The target is ferrochelatase.

Target sequence: MQKNKAKTGVLLVNLGTPDSTATGDVRKYLRQFLMDGRVIDFPYIPRWMLVNLIIAPFRALKSAKEYRKLWTERGSPLLFHTQDLREKLVEKLDMRQYEVEIAMRYQSPSIEEGLKKLNKANVKKIIVISLFPQYASATNGSVVDKVMEIARTWQIIPNITFVNNFVDHPLFLEAWAELGREMMEQEQYDRYLFSYHGLPERQIRKGSVDGYCQLSDKCCANYTKKNQFCYRGQCFHTTRLIADKLGLPEEKVITCFQSRLGKDPWIKPYTEDIIEELAKEGIKKVLVFSPAFVADCLETTVEVGEEYKEEFEELGGERWDLVPSLNSRDTWVECVKDLVEKNT

Starting minibinder sequence: SSPRERLLDLANKAMREVDNLLRKFAGSGDYDFIFKIKLLRSLVLAFQLAALYFDFSDDEIARIYKNFKYEMRKYIREQFGGDPDIEKVMRLVQ

Predicted structure:
Amino acid sequence: MQKNKAKTGVLLVNLGTPDSTATGDVRKYLRQFLMDGRVIDFPYIPRWMLVNLIIAPFRALKSAKEYRKLWTERGSPLLFHTQDLREKLVEKLDMRQYEVEIAMRYQSPSIEEGLKKLNKANVKKIIVISLFPQYASATNGSVVDKVMEIARTWQIIPNITFVNNFVDHPLFLEAWAELGREMMEQEQYDRYLFSYHGLPERQIRKGSVDGYCQLSDKCCANYTKKNQFCYRGQCFHTTRLIADKLGLPEEKVITCFQSRLGKDPWIKPYTEDIIEELAKEGIKKVLVFSPAFVADCLETTVEVGEEYKEEFEELGGERWDLVPSLNSRDTWVECVKDLVEKNT
Amino acid sequence: SSPRERLLDLANKAMREVDNLLRKFAGSGDYDFIFKIKLLRSLVLAFQLAALYFDFSDDEIARIYKNFKYEMRKYIREQFGGDPDIEKVMRLVQ
Repeated sequence: MQKNKAKTGVLLVNLGTPDSTATGDVRKYLRQFLMDGRVIDFPYIPRWMLVNLIIAPFRALKSAKEYRKLWTERGSPLLFHTQDLREKLVEKLDMRQYEVEIAMRYQSPSIEEGLKKLNKANVKKIIVISLFPQYASATNGSVVDKVMEIARTWQIIPNITFVNNFVDHPLFLEAWAELGREMMEQEQYDRYLFSYHGLPERQIRKGSVDGYCQLSDKCCANYTKKNQFCYRGQCFHTTRLIADKLGLPEEKVITCFQSRLGKDPWIKPYTEDIIEELAKEGIKKVLVFSPAFVADCLETTVEVGEEYKEEFEELGGERWDLVPSLNSRDTWVECVKDLVEKNT
Repeated sequence: SSPRERLLDLANKAMREVDNLLRKFAGSGDYDFIFKIKLLRSLVLAFQLAALYFDFSDDEIARIYKNFKYEMRKYIREQFGGDPDIEKVMRLVQ
């Protein structure tokens, strides 16, 4: 007779998505996202004025148009792929031992809602998996911060474990390698781009241990205890590990960073600059990985898959193919299962 | 000049005048007046940050420029009225 034990709670957390493509819902999402002091790391009052008087009013309409390009009949891919991941994970776990919820850092379903469900299940422990493979303060740090903000109000706080990095997990790497091989069976490529969301250089410097970070290729050439939490270092490390599994020649592999805003220095090289350089070199066929994103989203499907594709082709390129995100691929589900079991 | 350069030029001039006011009233004991100037400074800073750190089109910046002047005039009228100490800032955003 299996004894009834208190369950382990699992919370799978992604960034979030607007509740709809309506301009009002997009404005609400932008406001919540940009008011996060880990995302915009300016003091509260000027941040509030910047977000509420300038950015949200002027960006919501344009952003809503971009989200309409992304949306499907199932709604937001970020949300439904996270839901599909949970459904497949539940099929593989012993649900006598686990309670599994999803959450979004911004909008629905909220971290608060997910934590309330786990609390009602009287779990003895909560494993929080931030679905961001490379640690950043603006993503994983934001998730941890929000979980602690909510849990600190509870009369009884269970043990809480945070999974904030999985760049070197064998199944994470194999999931990307599987997708890469499937694309490479269809076409022979001249270059392989690994494009990650960029960050301001000042945020990288804030996390630097003992001045180790030089914002150069030299400091990111190796992955050590000194740079294990450096976002840029983790991105280069992720690229090397995936490229090694695929057997890609080093000279054909490029790590780059997308989504730079304004004149503030952001981590380099910029994906847009690489596109121009490759076109000038006469490179015709490019395969692009987006290993910062485990589910299809605006930054992958629209930015890389449509906008950069059009730019490369306008400059004389012939083929620009985006590797799909991991979404709910079985190898990725097995990775998450292993993360859950190893942290139980 | 570009719309971004025009916005930055005006916001920088406003910031200098606001900083002059903070220095002038430092140690005055008028905490309510100093607080209002600090909020005005934050408003100017928000528009500087928008122009410096965000990728707005020229059309968007032109509209943000008009919004800057509107928000500045509104705040000054509501919080200071016709106070002669704010007059230089008000003239910049007419």

Every structure and effect described here comes from a model's prediction of the interface, and none is measured.

Q: Binder residue I64, in helix 3, rests against target I54 and F58. How does I64Y compare with the starting design?

A: By the model, it is far less likely to bind, and no reliable complex emerges. Tyrosine's larger, polar-tipped ring may not fit the space isoleucine fills. The starting sequence remains the working design.

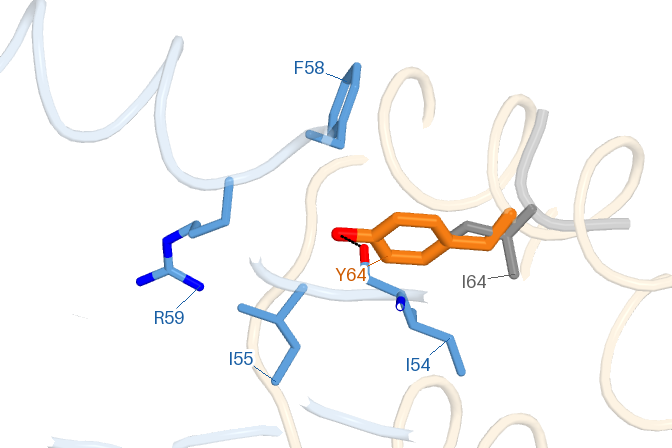
I64Y is shown with the old side chain in gray, the new one in orange, and target I54, I55, F58 and R59 in blue. Here and below, any dashes link polar atoms that lie close in one sampled model; the text goes by what most predictions agree on, which may be fewer bonds.

Q: In binder helix 2, L43 meets target M49, F47 meets target I54, and L52 grazes target K263. In helix 3, R63 lies against target F58. What does L43M/F47L/L52F/R63Y do?

A: It is expected to reduce affinity sharply and is dropped. The binder's placement becomes uncertain. Reshaping several packing residues may spoil the fit, but no single mutation can be blamed.

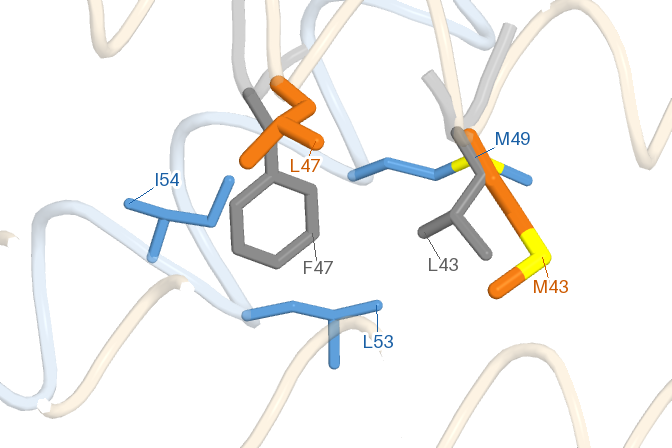
L43M/F47L appears beside target M49, L53 and I54.

Q: Binder A46 sits against target M49 and L50, and A50 against target I54. L52 brushes target K263, while loop residue D55 makes a backbone hydrogen bond to target R59. How does A46D/A50G/L52F/D55Q fare?

A: The model finds binding much less likely and gives no dependable arrangement, so the working design stands. Aspartate may bury a charge among nonpolar side chains, and glycine may loosen helix 2.

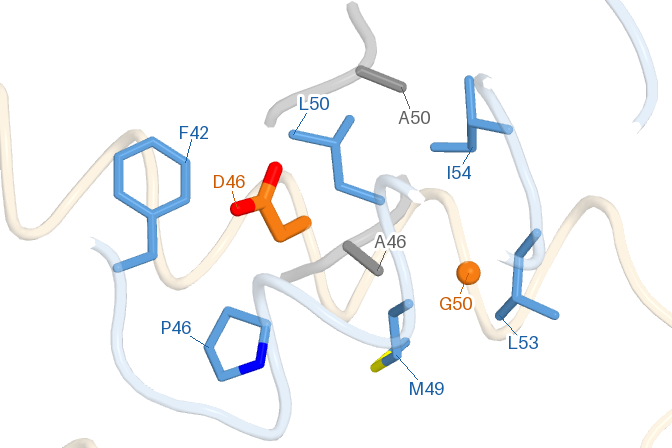
A46D/A50G faces target residues including M49, L50 and I54.

Q: In the binder's loop, F54 touches target L50, I55 and L261. Binder E71 in helix 3 skims target L53, while K13 in helix 1 and I37 in helix 2 make no lasting contact. What follows from K13E/I37L/F54W/E71L?

A: Affinity is expected to be enhanced, and this candidate becomes the working design. W54 keeps all of phenylalanine's partners and reaches target I40. L71 still only skims target L53, and binder N67 loses its hydrogen bond to that residue's backbone. The larger ring plausibly fills a hydrophobic pocket better, though its contribution is not isolated.

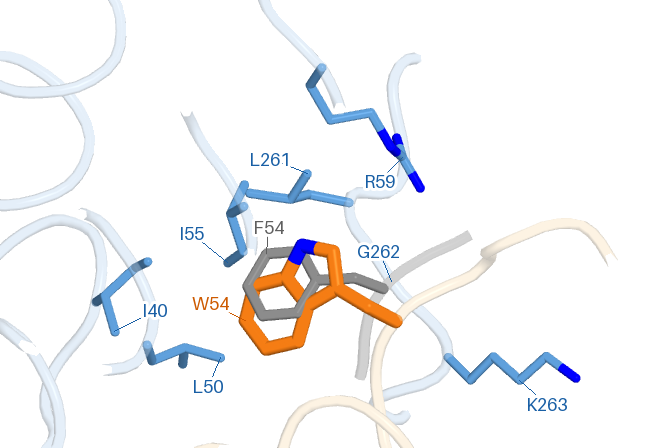
F54W sits among target residues including I40, L50, I55 and L261.

Q: Binder D55 hydrogen-bonds to target R59, and E60 in helix 3 lightly touches target F58 and R59. Binder R63 and I64 both meet target F58, with I64 also against target I54. What about D55E/E60K/R63N/I64V?

A: A large predicted reduction in affinity rules this candidate out. No trustworthy complex forms in the model. Shorter side chains at 63 and 64 might weaken packing, and K60 might repel target R59.

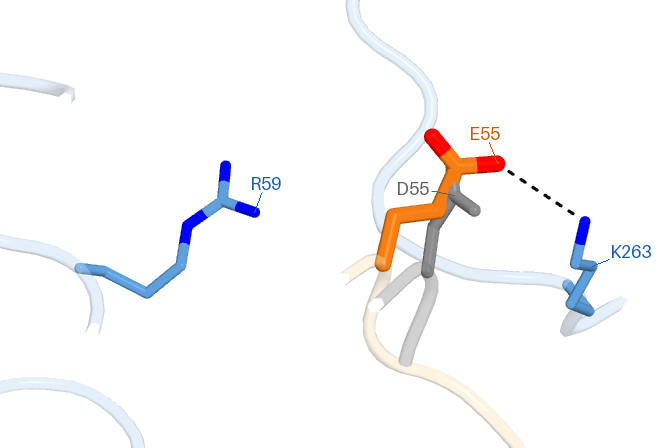
D55E is drawn with target R59 and K263.

Q: Binder A46 nestles against target M49 and L50. What happens with A46I alone?

A: Binding becomes far less likely, by the model, which cannot place the binder reliably. Alanine stays. Together with the earlier candidate containing A46D, this suggests there is little room here, even for a hydrophobic replacement.

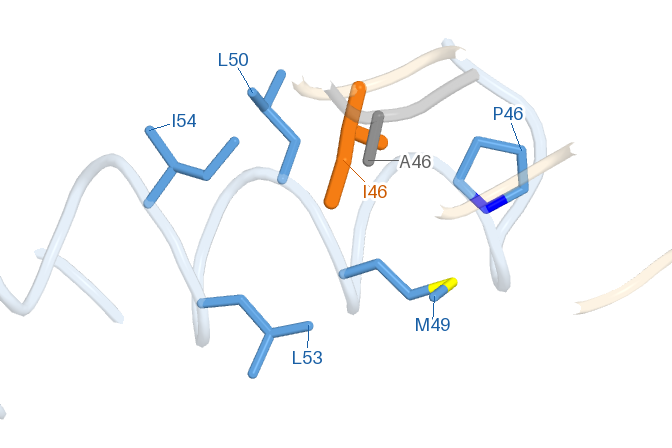
A46I faces target P46, M49, L50, L53 and I54.

Q: Binder R16, in helix 1, has no consistent target partner. What is the effect of reversing its charge with R16D?

A: Predicted affinity is essentially unchanged, and R16 is retained. Aspartate finds no partner either, probably because the position lies away from the interface.

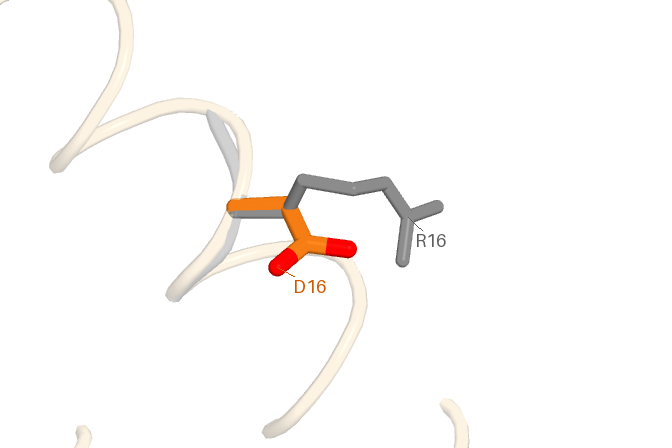
R16D is shown with the old binder overlaid on the new pose and no target residue near enough to draw.

Q: Along binder helix 2, L39 contacts target I45, F47 and A50 contact target I54, and Y53 contacts target D264. How does L39F/F47M/A50S/Y53W compare?

A: It is expected to reduce affinity greatly and is set aside. F39 meets target M49 instead, and S50 stays against target I54, which M47 only brushes. W53 touches target F42, P200, R202 and D264. Backbone hydrogen bonds join binder W53 to target G262 and binder L52 to target D264, but W54 loses target I40. Poorer packing in the hydrophobic center may outweigh the added contacts.

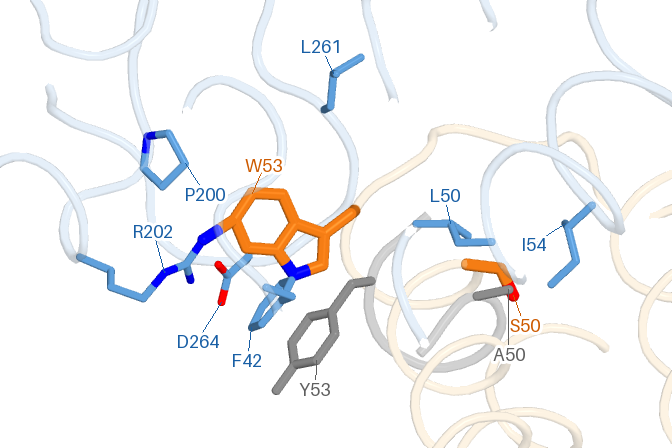
Y53W/A50S appears with target residues including F42, I54, P200, R202 and D264.

Q: Binder D55 has a backbone hydrogen bond to target R59. Does D55S change the prediction?

A: The candidate is about as likely to bind, by the model, so D55 stays. Serine preserves the bond, which apparently does not require an acidic side chain.

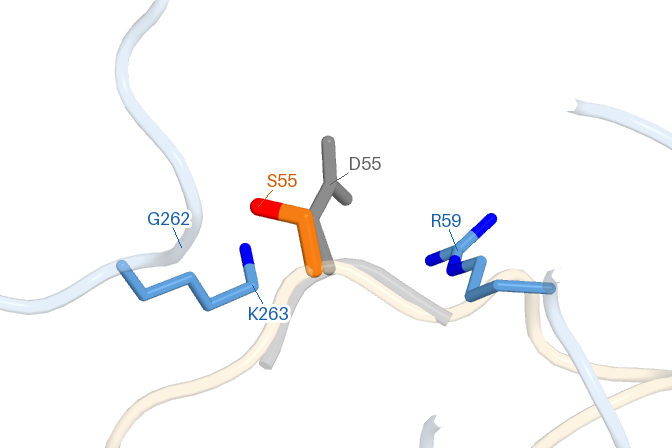
D55S lies near target R59, G262 and K263.

Q: Binder F47 leans on target I54, Y53 on target D264, and R63 on target F58, while E60 grazes target F58 and R59. What does F47V/Y53R/E60K/R63K do?

A: Expected affinity falls steeply, and none of these mutations is kept. V47 and K63 scarcely reach the old partners, although K60 lies against target F58 and hydrogen-bonds to its backbone. R53 touches target F42 and forms a salt bridge with target D264, but also approaches the positive target R202. Lost packing and charge repulsion are both plausible causes.

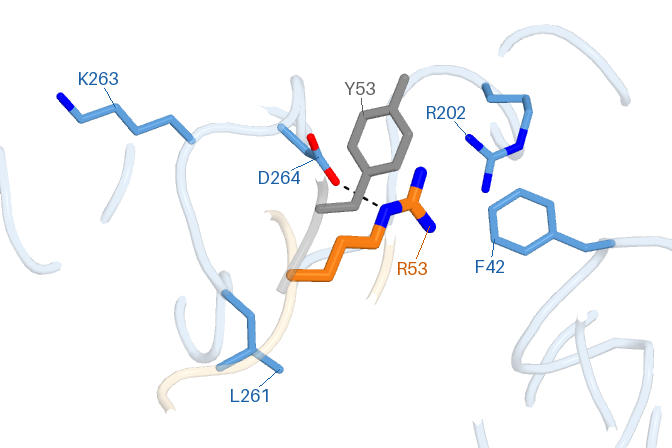
Y53R is drawn with target residues including F42, R202 and D264.

Q: In the working design, binder N67 in helix 3 makes only glancing contact with target F58. How does N67H fare?

A: It is more likely to bind, by the model, and joins the working design. H67 rests against target F58 and restores the hydrogen bond to the backbone of target L53. Histidine probably suits this spot because its ring offers both a flat packing surface and a hydrogen bond donor.

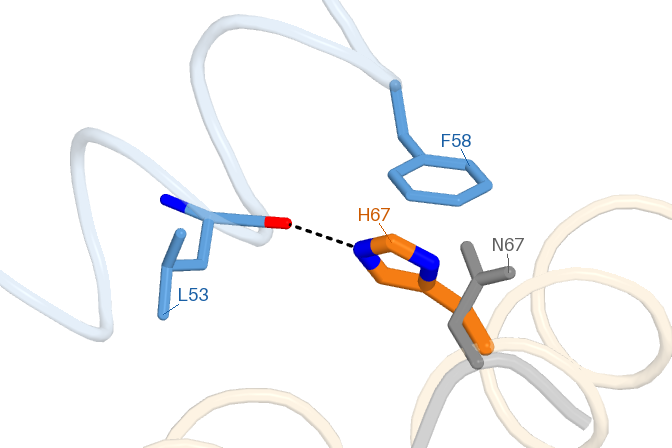
N67H sits beside target L53 and F58.

Q: Binder D58, in helix 3, makes no persistent target contact. What comes of D58E?

A: Predicted affinity holds about level, and the mutation is not adopted. E58 also lacks a partner. A salt bridge that the working design makes between binder E60 and target K62 disappears, apparently at little cost.

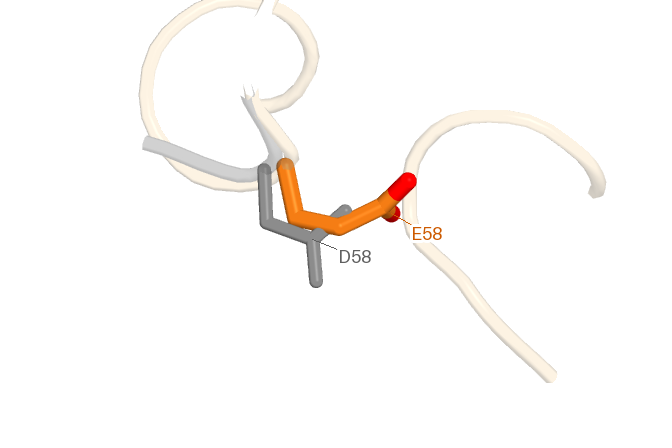
D58E is shown with no target residue within drawing range.

Q: Binder L21, in helix 1, has no regular contact with the target. What does L21E do?

A: By the model, binding is about equally likely, so L21 remains. E21 does not engage the target. Elsewhere, W54 gains contact with target L34, and binder D55 replaces E60 in the salt bridge to target K62. These shifts may offset each other or simply matter little.

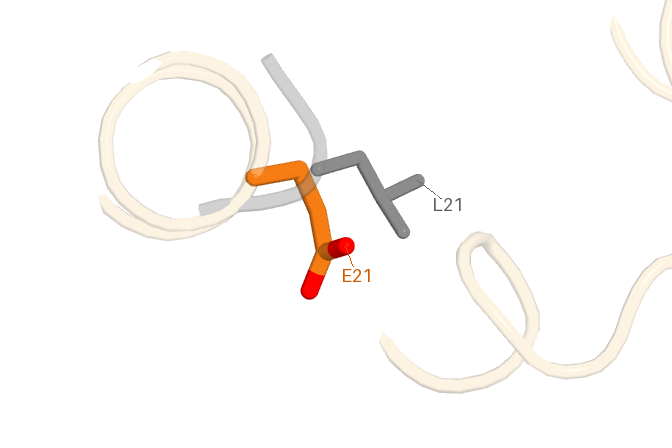
L21E appears with no target residue close enough to include.

Q: Binder L43, in helix 2, presses against target M49. How does L43E compare?

A: It is expected to reduce affinity, so leucine is kept. E43 hardly reaches target M49. Also lost are binder S42's contact with target P46, Y53's backbone hydrogen bond with target G262, and E60's salt bridge with target K62. A carboxylate probably suits this nonpolar surface poorly and may shift the binder.

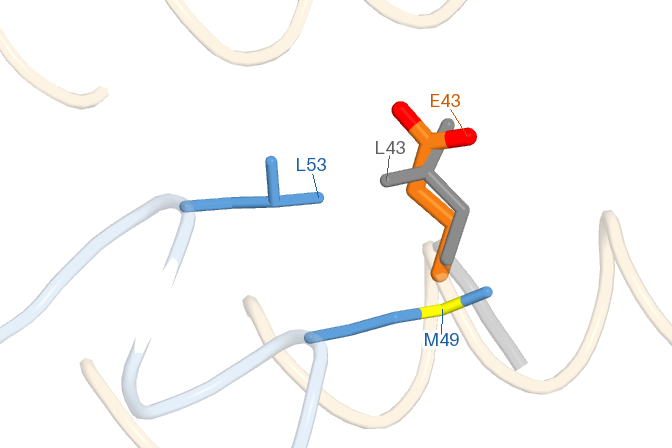
L43E faces target M49 and L53.

The best design overall carries K13E/I37L/F54W/N67H/E71L. By the model, it is far more likely to bind than the starting design, and its interface is predicted with confidence.

Final sequence: SSPRERLLDLANEAMREVDNLLRKFAGSGDYDFIFKLKLLRSLVLAFQLAALYWDFSDDEIARIYKHFKYLMRKYIREQFGGDPDIEKVMRLVQ

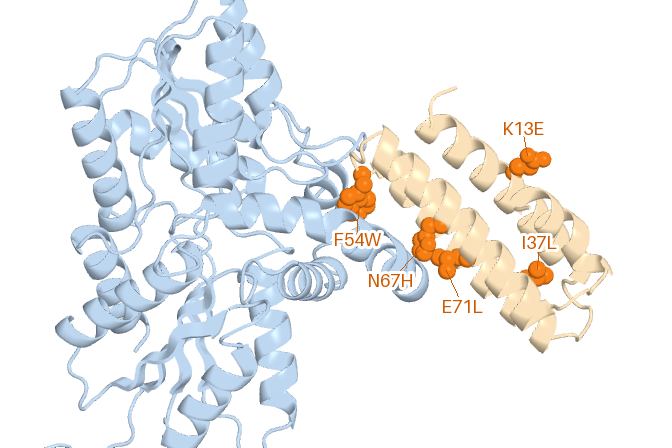
The whole final complex has the target in pale blue, the binder in pale orange, and side chains that differ from the start as orange spheres.

For this target, the predictions favor a closely fitted hydrophobic face. On binder helix 2, that means L39 against target I45, a nonpolar L43 against target M49, a small A46 against target M49 and L50, and F47 and A50 against target I54. In the loop, they favor large aromatics: W54 among target I40, L50, I55 and L261, and F56 across target I54, I55, F58 and R59. Binder positions 39, 47, 50 and 54 change only in combinations, and 56 is never varied, so those preferences are less certain.

On helix 3, the predictions favor an aliphatic I64 against target I54 and F58, and a ring that can hydrogen-bond, H67, beside target L53 and F58. Binder positions 16, 21, 55 and 58 tolerate the substitutions tried. The changes to avoid are added bulk at 46, tyrosine at 64, negative charge at 43 and, more tentatively, any trade of central hydrophobic packing for polar contacts at the rim.